# Antibody variants against bacterial 1-pyrroline-5-carboxylate dehydrogenase

The target is bacterial 1-pyrroline-5-carboxylate dehydrogenase.

Target sequence (residues named without a prefix): MIEKLFANTVYVKVFPNRFELKHIESGRSEVEVSSESFTTARLLVGKFSIAERVLKRGMKRLHEKKWFSPSPIVVIQPMEKTDNGLSEVEERVLLELAAGAGARKVSIWVGNELSDDEVTEKAARA

Starting antibody Fv (heavy chain H: and light chain L:, each numbered sequentially): VH: QVQLVQSGAEVKKPGASVKVSCKASGYTSKDDRIHWVRQAPGQGLEWMGYIAPLIGLTKYNEKFKGKATMTSDTSASTAYMELSSLRSDDTAVYYCARGDVLERGMDYWGQGTTVTVSS VL: DIVMTQSPSTLSASVGDRVTITCKASQSSYKYLAWYQQKPGKAPKLLISDVTTLQSGVPSRFSGSGSGTEFTLTISSLQPDDFATYFCQQVDGTRFTFGQGTKLEIK

Predicted structure:
């Protein structure tokens, strides 16, 4: 499909006070460590405005070179504090983070770390 | 079918405040954002901000920070927008509108609330 | 800051005409663009989302196109019901910016 040729997919792993971002099609990666804590004892994203600022910075650095493609599909994965899955509030927080960072579609994944091919598969289903 | 019903017209004096309500009926989604949009007489549309009721997240157009306050009461399916320290140039129609978090456009609009600020 | 500039500001046309309204963004964004129609005394109505996606109930004579910084709304054969003001809107993550509007009048 022509959409696959012009795909723009970003895998975002959320760690305590840190994001790891990978642009799947190019293989470029960025690591964004927050100077202010956005993780609390109970919530991986406890302070939304701090997390949002840090993620937006990472997305900007991934876009340093001009992309000629549509807005990204974001596959976002919380890497910790996921026991028994996510509450609907936690899901909405991740959805709002990815949307604010430029995503046109969002897939939230909880489970094992994904390979590039698995990220692509989830993005296709977003 | 989603409907947004706004509170009635208001006439206020300079320096007063006003609180406009927007009640959603029909199916509402946990993914909804409620936007507020201003239209002064004879003018275009101006986005003021939104609230995400599920998590209480608000975003404001910088122009309206300190002027507008957006809140919600999820148990009543109602969003509110309060304007403080009213001036005559705050005279406008104020709309609420629904959109989703992925910003595909504002697909349902309230009927508008006219706020008139006069001496 | 993103500024959305529509052209023309006012357009006079006759029933049956092909009409094109242009919306230009001051900066490129990878977020979406929408088009709205507004009649006097009424709330705006969403016509097109995501640059090209026609909303349910909107006549097929309406179409959208464009990319980067320049977008167009086209009405292929103008009908009496189409005389209104049209607004574009660009979305940049957390900011929503309307163009100044284009008033479409009967010639």
């Amino acid at each position: 499909m022509i959409e696959k040729l012009f795909a723009n997919t970003v895998y975002v792993k959320v760690f305590p006070n840190r994001f790891e971002l990978k642009h799947i099609e190019s293989g470029r990666s960025e690591v964004e460590v927050s100077s202010e804590s956005f993780t609390t004892a109970r919530l991986l994203v406890g302070k939304f405005s701090i997390a949002e600022r840090v993620l937006k910075r990472g997305m900007k650095r991934l876009h340093e070179k001009k992309w000629f493609s549509p807005s990204p599909i974001v596959v976002i994965q919380p890497m910790e504090k996921t026991d028994n899955g996510l509450s609907e509030v936690e899901e909405r927080v991740l959805l709002e983070l990815a949307a604010g960072a430029g995503a046109r579609k969002v897939s939230i994944w909880v489970g094992n770390e994904l390979s590039d091919d698995e990220v692509t598969e989830k993005a296709a289903r977003a | 079918q989603v409907q947004l019903v706004q509170s009635g017209a208001e006439v206020k004096k300079p320096g007063a405040s006003v609180k406009v309500s927007c009640k959603a009926s029909g199916y509402t989604s946990k993914d909804d954002r409620i936007h507020w949009v201003r239209q002064a007489p004879g003018q275009g549309l101006e986005w003021m901000g939104y609230i995400a009721p599920l998590i209480g997240l608000t975003k404001y157009n910088e122009k309206f920070k300190g002027k507008a306050t957006m809140t919600s009461d999820t148990s009543a399916s109602t969003a509110y927008m309060e304007l403080s320290s009213l001036r005559s140039d705050d005279t406008a129609v104020y709309y609420c509108a629904r959109g989703d978090v992925l910003e595909r456009g504002m697909d349902y609009w309230g009927q508008g609330t006219t706020v008139t600020v006069s001496s | 800051d993103i500024v959305m500039t529509q052209s023309p500001s006012t357009l006079s046309a006759s029933v049956g005409d092909r009409v094109t309204i242009t919306c230009k963004a001051s900066q490129s964004s990878y977020k979406y663009l929408a088009w709205y129609q507004q009649k006097p005394g009424k709330a705006p109505k969403l016509l097109i989302s995501d640059v090209t996606t026609l909303q349910s109930g909107v006549p097929s004579r309406f179409s959208g196109s464009g990319s980067g910084t320049e977008f167009t709304l086209t009405i292929s054969s103008l009908q009496p019901d189409d005389f209104a003001t049209y607004f574009c809107q660009q979305v940049d993550g957390t900011r929503f910016t309307f163009g100044q509007g284009t008033k479409l009048e009967i010639k």

All structures here are computer models, and all binding effects are predicted from them rather than measured.

## Design 1: H:D31→N

In CDR-H1, H:D31 only grazes target R92 and L95. What happens when an amide replaces its acid group?

Result: The design is predicted to bind more tightly and becomes the running best. H:N31 rests against L95, probably because a neutral side chain is easier to place beside a leucine than a charged one.

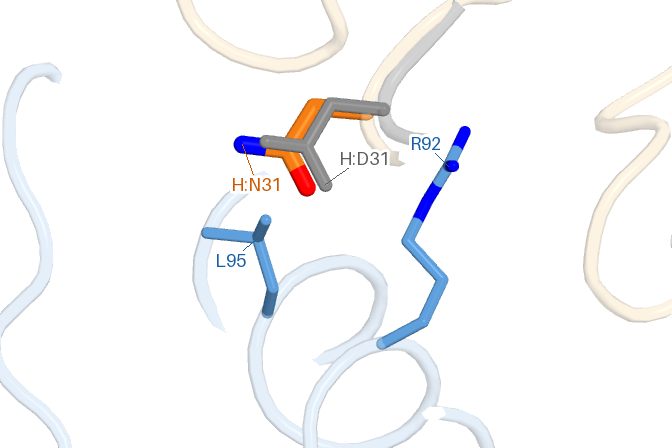
H:D31→N beside target R92 and L95, with the old side chain gray, the new one orange and target residues blue. Only one of the repeated predictions is pictured each time, with dashes for its possible hydrogen bonds; only those that persist from model to model count as bonds in the text.

## Design 2: H:L57→F and L:S28→Y

H:L57 in CDR-H2 lies against target F48 and E96, while L:S28 in CDR-L1 has no lasting contact. How do two aromatic rings fare?

Result: Predicted binding is much weaker, so the running best stands. H:F57 keeps F48 but loses E96, L:Y28 merely brushes target S69, and L:Y32 loses contact with target S71. The rigid ring may fit position 57 less well than leucine, though the mutations are not separated.

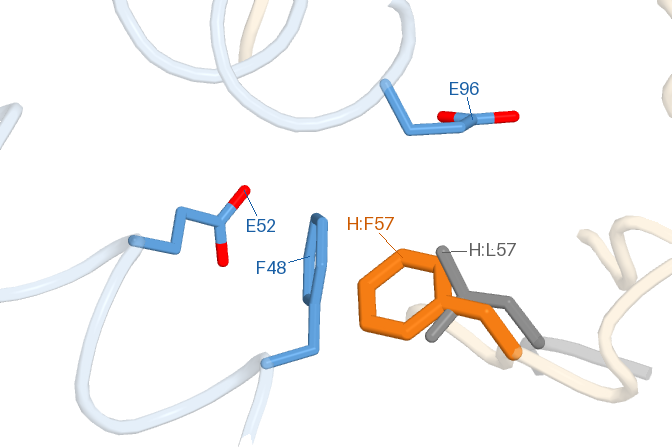
H:L57→F with target F48, E52 and E96.

## Design 3: H:I55→P and L:S29→A

H:I55 in CDR-H2 sits on V89, R92 and V93 of a target helix. L:S29 in CDR-L1 has no consistent partner. What do proline and alanine do here?

Result: This pair is predicted to bind far more weakly and is dropped. No reliable pose emerges. Proline plausibly removes hydrophobic contact and constrains the loop backbone, but the alanine may also contribute.

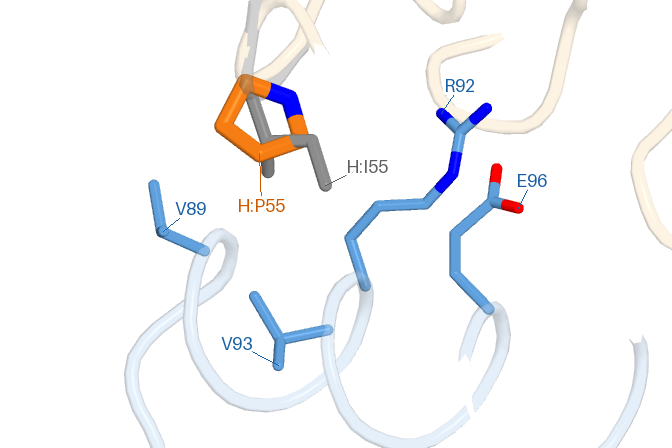
H:I55→P with target V89, R92, V93 and E96.

## Design 4: H:L57→M and L:T94→K

H:L57 contacts target F48 and E96, and L:T94 in CDR-L3 skims E52, K56 and G100. What follows when both become longer and more flexible?

Result: The antibody is expected to bind much more weakly, and neither mutation is kept. Its placement is uncertain. Methionine may lack the shape of leucine that this site needs, and the lysine could be repelled by target K56.

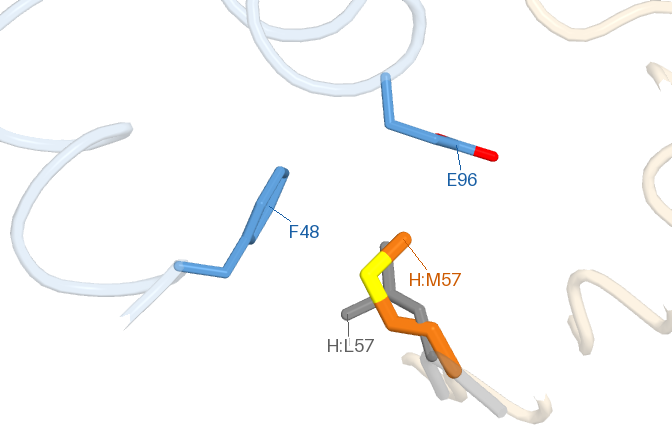
H:L57→M with target F48 and E96.

## Design 5: L:K31→F

L:K31 in CDR-L1 makes only glancing contact with target S71. Does trading its charge for a ring matter?

Result: Predicted binding is about the same, leaving the running best in place. L:F31 finds no stable partner, although L:T94 gains a hydrogen bond to target K56. The ring seems to add little at this edge of the interface.

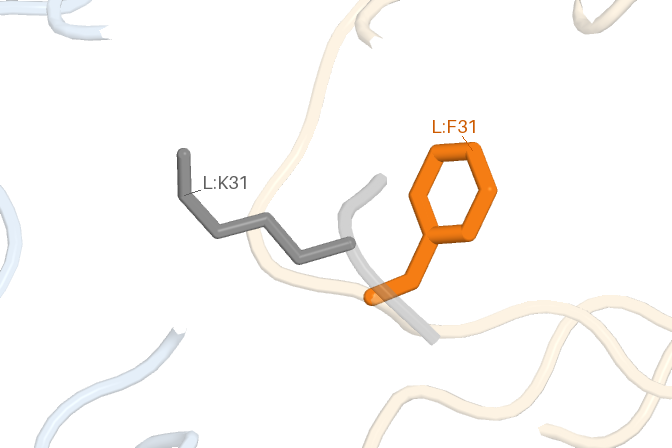
L:K31→F, with the old binder laid onto the new pose and no target residue near enough to draw.

## Design 6: L:K31→S and L:T94→S

L:K31 brushes target S71, and L:T94 lightly meets E52, K56 and G100. What is the effect of shrinking both to serine?

Result: Tighter binding is predicted, and both serines join the running best. Their own contacts remain faint, but H:Y50 gains a hydrogen bond to target E96. Smaller side chains at the rim may let the antibody settle better, though neither can be credited alone.

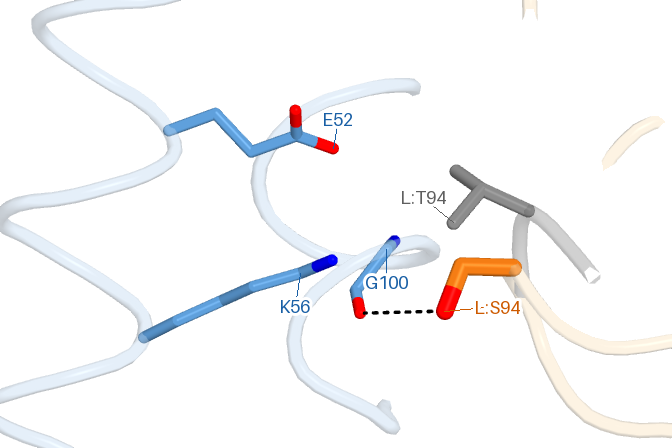
L:T94→S with target E52, K56 and G100.

## Design 7: H:A52→Y and L:Y32→I

H:A52 in CDR-H2 just reaches target R92 and E96, while L:Y32 in CDR-L1 leans on S71. What if one site gains a ring and the other loses one?

Result: The design is predicted to bind far more weakly and is set aside. With no dependable pose, the cause is a guess: tyrosine may crowd the target helix, and isoleucine may be a poor substitute for a flat ring.

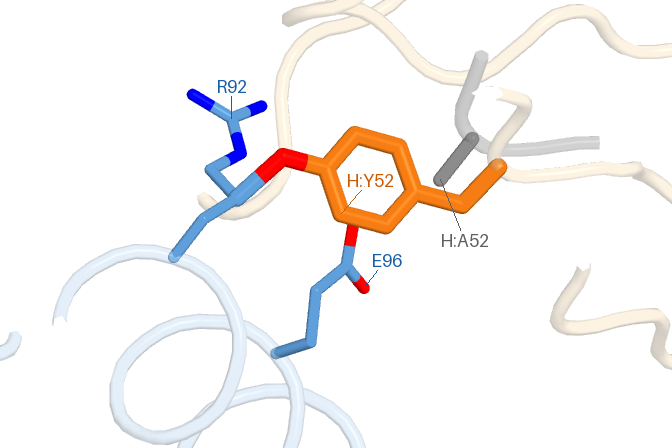
H:A52→Y with target R92 and E96.

## Design 8: L:S29→I and L:Y32→F

L:S29 has no regular contact, and L:Y32 rests on target S71. How does a more hydrophobic CDR-L1 compare?

Result: Computed binding is essentially unchanged, so neither mutation is carried forward. L:F32 contacts target S71 and R104, L:I29 finds no partner, and L:Y30 loses target P72. The gain and loss may cancel.

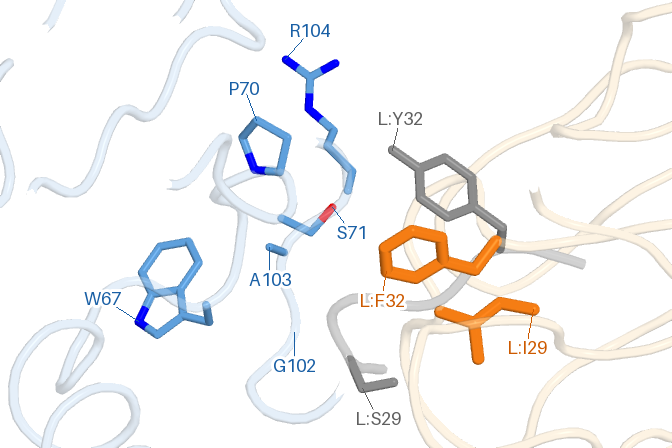
L:Y32→F and L:S29→I with target W67, P70, S71, G102, A103 and R104.

## Design 9: H:N31→Q and H:I55→W

In the running best, H:N31 only grazes target R92 and L95, while H:I55 fits against V89, R92 and V93. What comes of enlarging both?

Result: Much weaker binding is predicted, and the running best stays. The model yields no trustworthy pose. Tryptophan is probably too bulky for the space isoleucine fills, although glutamine may share the blame.

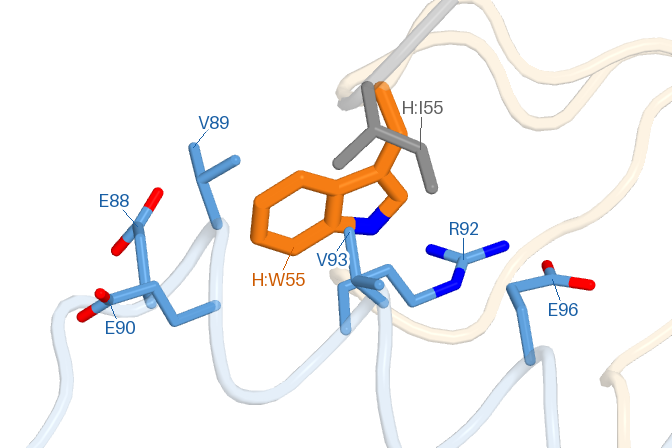
H:I55→W, laid onto the earlier design's pose, with target E88, V89, E90, R92, V93 and E96.

## Design 10: H:R33→E and L:S29→G

H:R33 in CDR-H1 forms a salt bridge with target E96 but lies near the like-charged R92. L:S29 has no steady partner. How do a charge reversal and a glycine play out?

Result: The variant is predicted to bind far more weakly and is discarded. It adopts a different pose, with H:E33 pairing with target R57. An acid facing E96 likely costs more than relieving the repulsion from R92 gains, and glycine may also loosen CDR-L1.

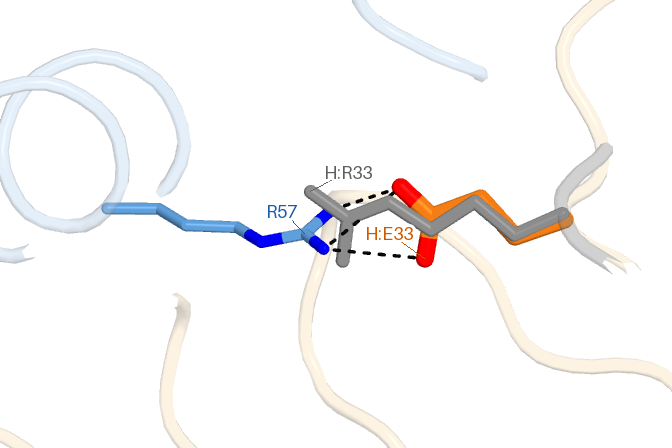
H:R33→E with target R57, the old binder laid onto the new pose.

## Design 11: H:K30→R and L:Y32→F

H:K30 in CDR-H1 makes a backbone hydrogen bond to target R92, and L:Y32 lies on S71. What do two conservative mutations change?

Result: Together they are predicted to bind more tightly, giving a new running best. H:R30 keeps the backbone bond and lies against target E88 in a salt bridge. L:F32 spans target S71, G102 and R104. Elsewhere, H:R104 bonds to the backbone of target A99, and L:Y30 reaches G102. The phenylalanine brought no net gain in design 8, which suggests that the salt bridge matters, but neither mutation is tested alone.

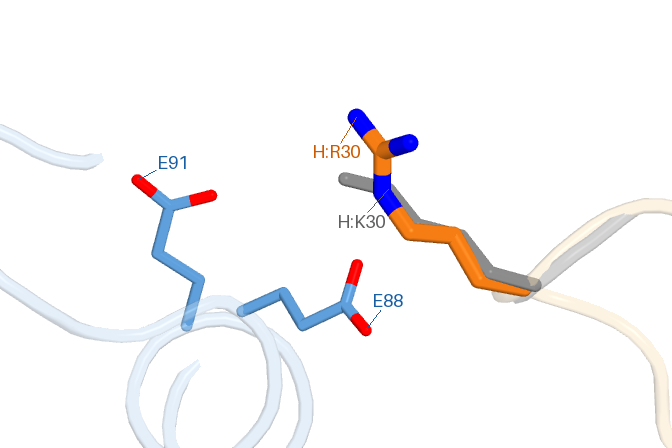
H:K30→R with target E88 and E91.

## Design 12: H:V101→T and L:G93→A

H:V101 in CDR-H3 sits against target L95 and E96, and L:G93 in CDR-L3 skims A99 and G100. What do a hydroxyl at the first and a methyl at the second bring?

Result: The design is predicted to bind more weakly and is not kept. H:T101 retains both contacts and hydrogen-bonds to target R92 and E96, while L:A93 presses on G100. However, L:Y30 loses target H63 and G102. The new bonds may not repay those losses and the cost of burying a polar group.

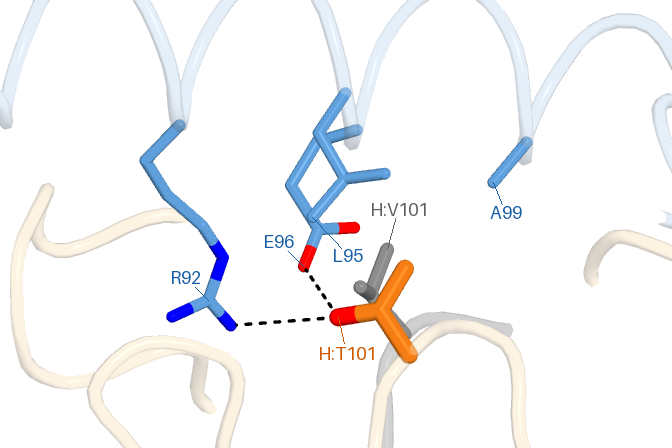
H:V101→T with target R92, L95, E96 and A99.

## Design 13: H:R30→Y and H:A52→G

H:R30 pairs with target E88 and makes a backbone bond to R92, while H:A52 lightly meets R92 and E96. How do tyrosine and glycine compare?

Result: Modelled binding is weaker, so the running best holds. H:Y30 preserves the E88 contact and backbone bond but cannot form the salt bridge. H:G52 brushes only R92, and H:I55 loses target V93. These losses apparently outweigh a new salt bridge from L:D92 to target K56.

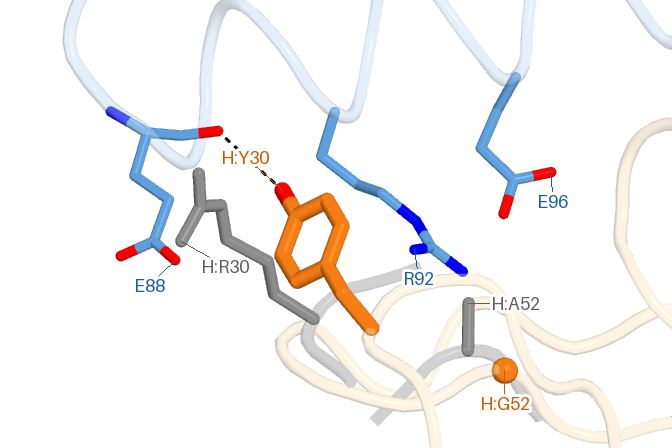
H:R30→Y and H:A52→G with target E88, R92 and E96.

## Design 14: H:V101→K and L:S94→Y

H:V101 rests on target L95 and E96, and L:S94 now grazes E52 and G100. What happens with a lysine near E96 and a tyrosine at the rim?

Result: The pair is expected to bind more weakly and is dropped. The pose shifts, leaving both new residues with only faint contacts. Despite some gains elsewhere, H:R30 and H:D32 lose their backbone bonds to target R92, and H:R104 loses its bond to A99. As with threonine, this suggests that position 101 prefers a compact, nonpolar side chain.

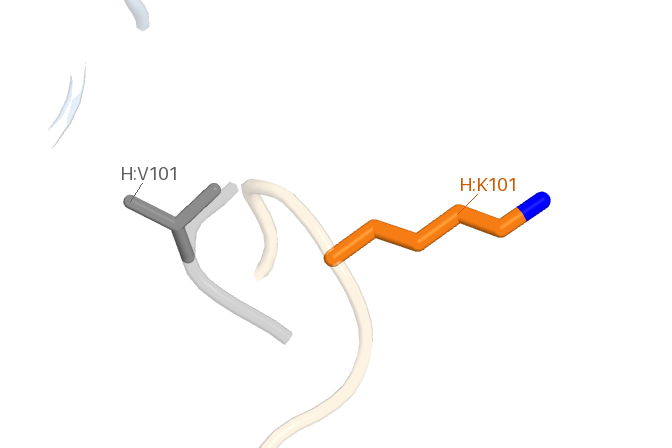
H:V101→K, with the old binder laid onto the new pose and no target residue close enough to show.

## Design 15: H:R104→K and L:F32→Y

H:R104 in CDR-H3 hydrogen-bonds to the backbone of target A99 and A103. L:F32 contacts target S71, G102 and R104. How do their close chemical relatives behave?

Result: Weaker binding is predicted, and the running best is retained. H:K104 bonds to the backbone of target R104 instead, and L:Y32 has no lasting contact. L:S28 and L:Y30 lose contacts too, though the heavy chain gains some. Lysine probably cannot bridge backbone carbonyls as arginine does, and the restored hydroxyl may unsettle CDR-L1.

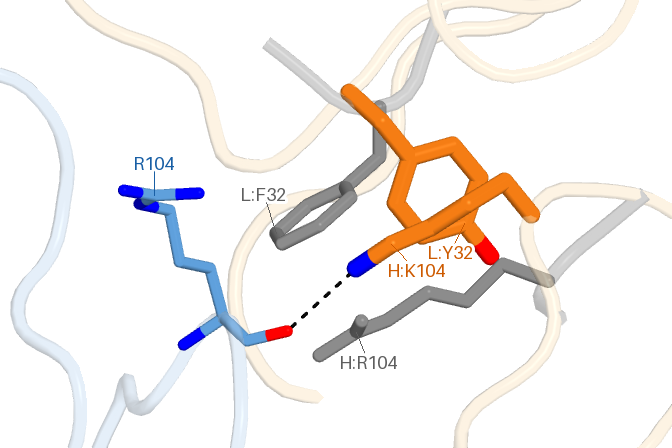
H:R104→K and L:F32→Y with target R104, the old binder laid onto the new pose.

## Design 16: H:R33→Y and L:Y30→L

H:R33 pairs with target E96, close to R92. L:Y30 in CDR-L1 hydrogen-bonds to target H63 and nestles among W67, S71, P72 and G102. What do tyrosine and leucine make of these sites?

Result: The antibody is predicted to bind much more weakly, so both mutations are left behind. H:Y33 lies against E96 with a hydrogen bond in place of the salt bridge. L:L30 only brushes A101 and G102, while L:S28 loses target W67 and L:F32 loses target R104. Losing the charge pair and the aromatic anchor probably both hurt.

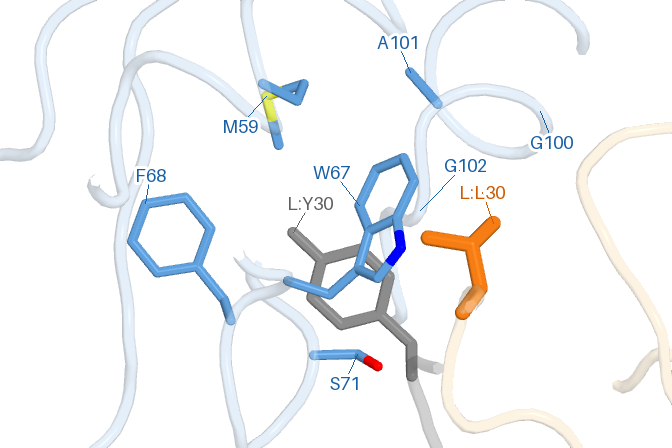
L:Y30→L with target M59, W67, F68, S71, G100, A101 and G102.

## Design 17: H:R33→Y and L:F32→W

H:R33 forms its salt bridge with target E96, and L:F32 lies across target S71, G102 and R104. How does the same tyrosine fare alongside a larger light-chain ring?

Result: Predicted binding is far weaker, and the running best is unchanged. No convincing pose forms. The shared H:R33→Y makes the missing salt bridge a suspect, but tryptophan may also overfill its site.

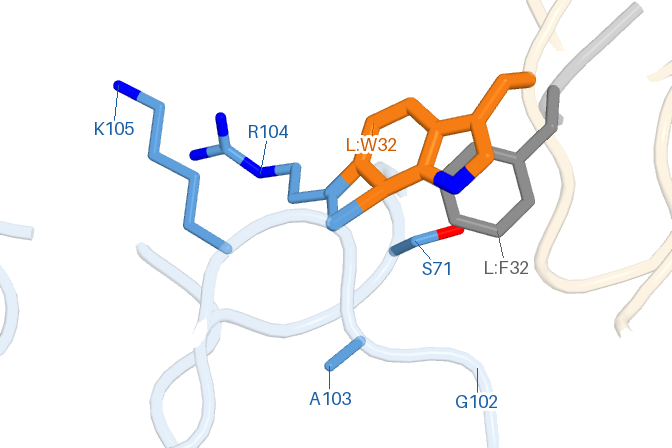
L:F32→W with target S71, G102, A103, R104 and K105.

## The overall best

Design 11 is the best of the series and is predicted to bind far more tightly than the start, with a confidently modelled interface. It carries H:K30→R, H:D31→N, L:K31→S, L:Y32→F and L:T94→S.

Final sequence: VH: QVQLVQSGAEVKKPGASVKVSCKASGYTSRNDRIHWVRQAPGQGLEWMGYIAPLIGLTKYNEKFKGKATMTSDTSASTAYMELSSLRSDDTAVYYCARGDVLERGMDYWGQGTTVTVSS VL: DIVMTQSPSTLSASVGDRVTITCKASQSSYSFLAWYQQKPGKAPKLLISDVTTLQSGVPSRFSGSGSGTEFTLTISSLQPDDFATYFCQQVDGSRFTFGQGTKLEIK

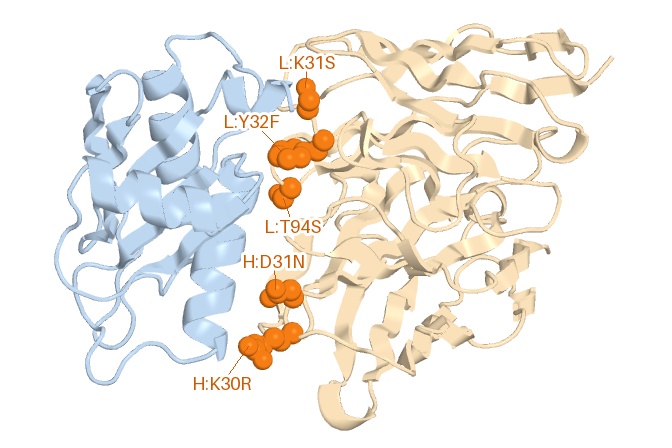
The whole final complex, with the target pale blue, the binder pale orange and side chains that differ from the start as orange spheres.

## What this target wants from a binder

Most mutations come in pairs, so preferences at single positions are largely inferred. Along the target helix from E88 to E96, the predictions favor positive charges flanking aliphatic side chains. H:R30 pairs with E88 and H:R33 with E96, while H:R30 and H:D32 make backbone bonds to R92. H:L54, H:I55, H:V101 and H:L102 cover the helix, and H:L57 extends the patch to target F48, with H:K59 pairing with E52.

At the target's loops, the predictions favor tyrosine at L:30, which both packs and hydrogen-bonds, phenylalanine at L:32, and arginine at H:104 to engage the target backbone. At the rim, they favor small, neutral, polar residues: asparagine at H:31 and serine at L:31 and L:94.

They argue against removing the positive charge at H:33, placing polar side chains at H:101, replacing leucine at H:57 with phenylalanine or methionine, using proline at H:55, adding large rings at H:52 or H:55, and giving up the rings at L:30 or L:32.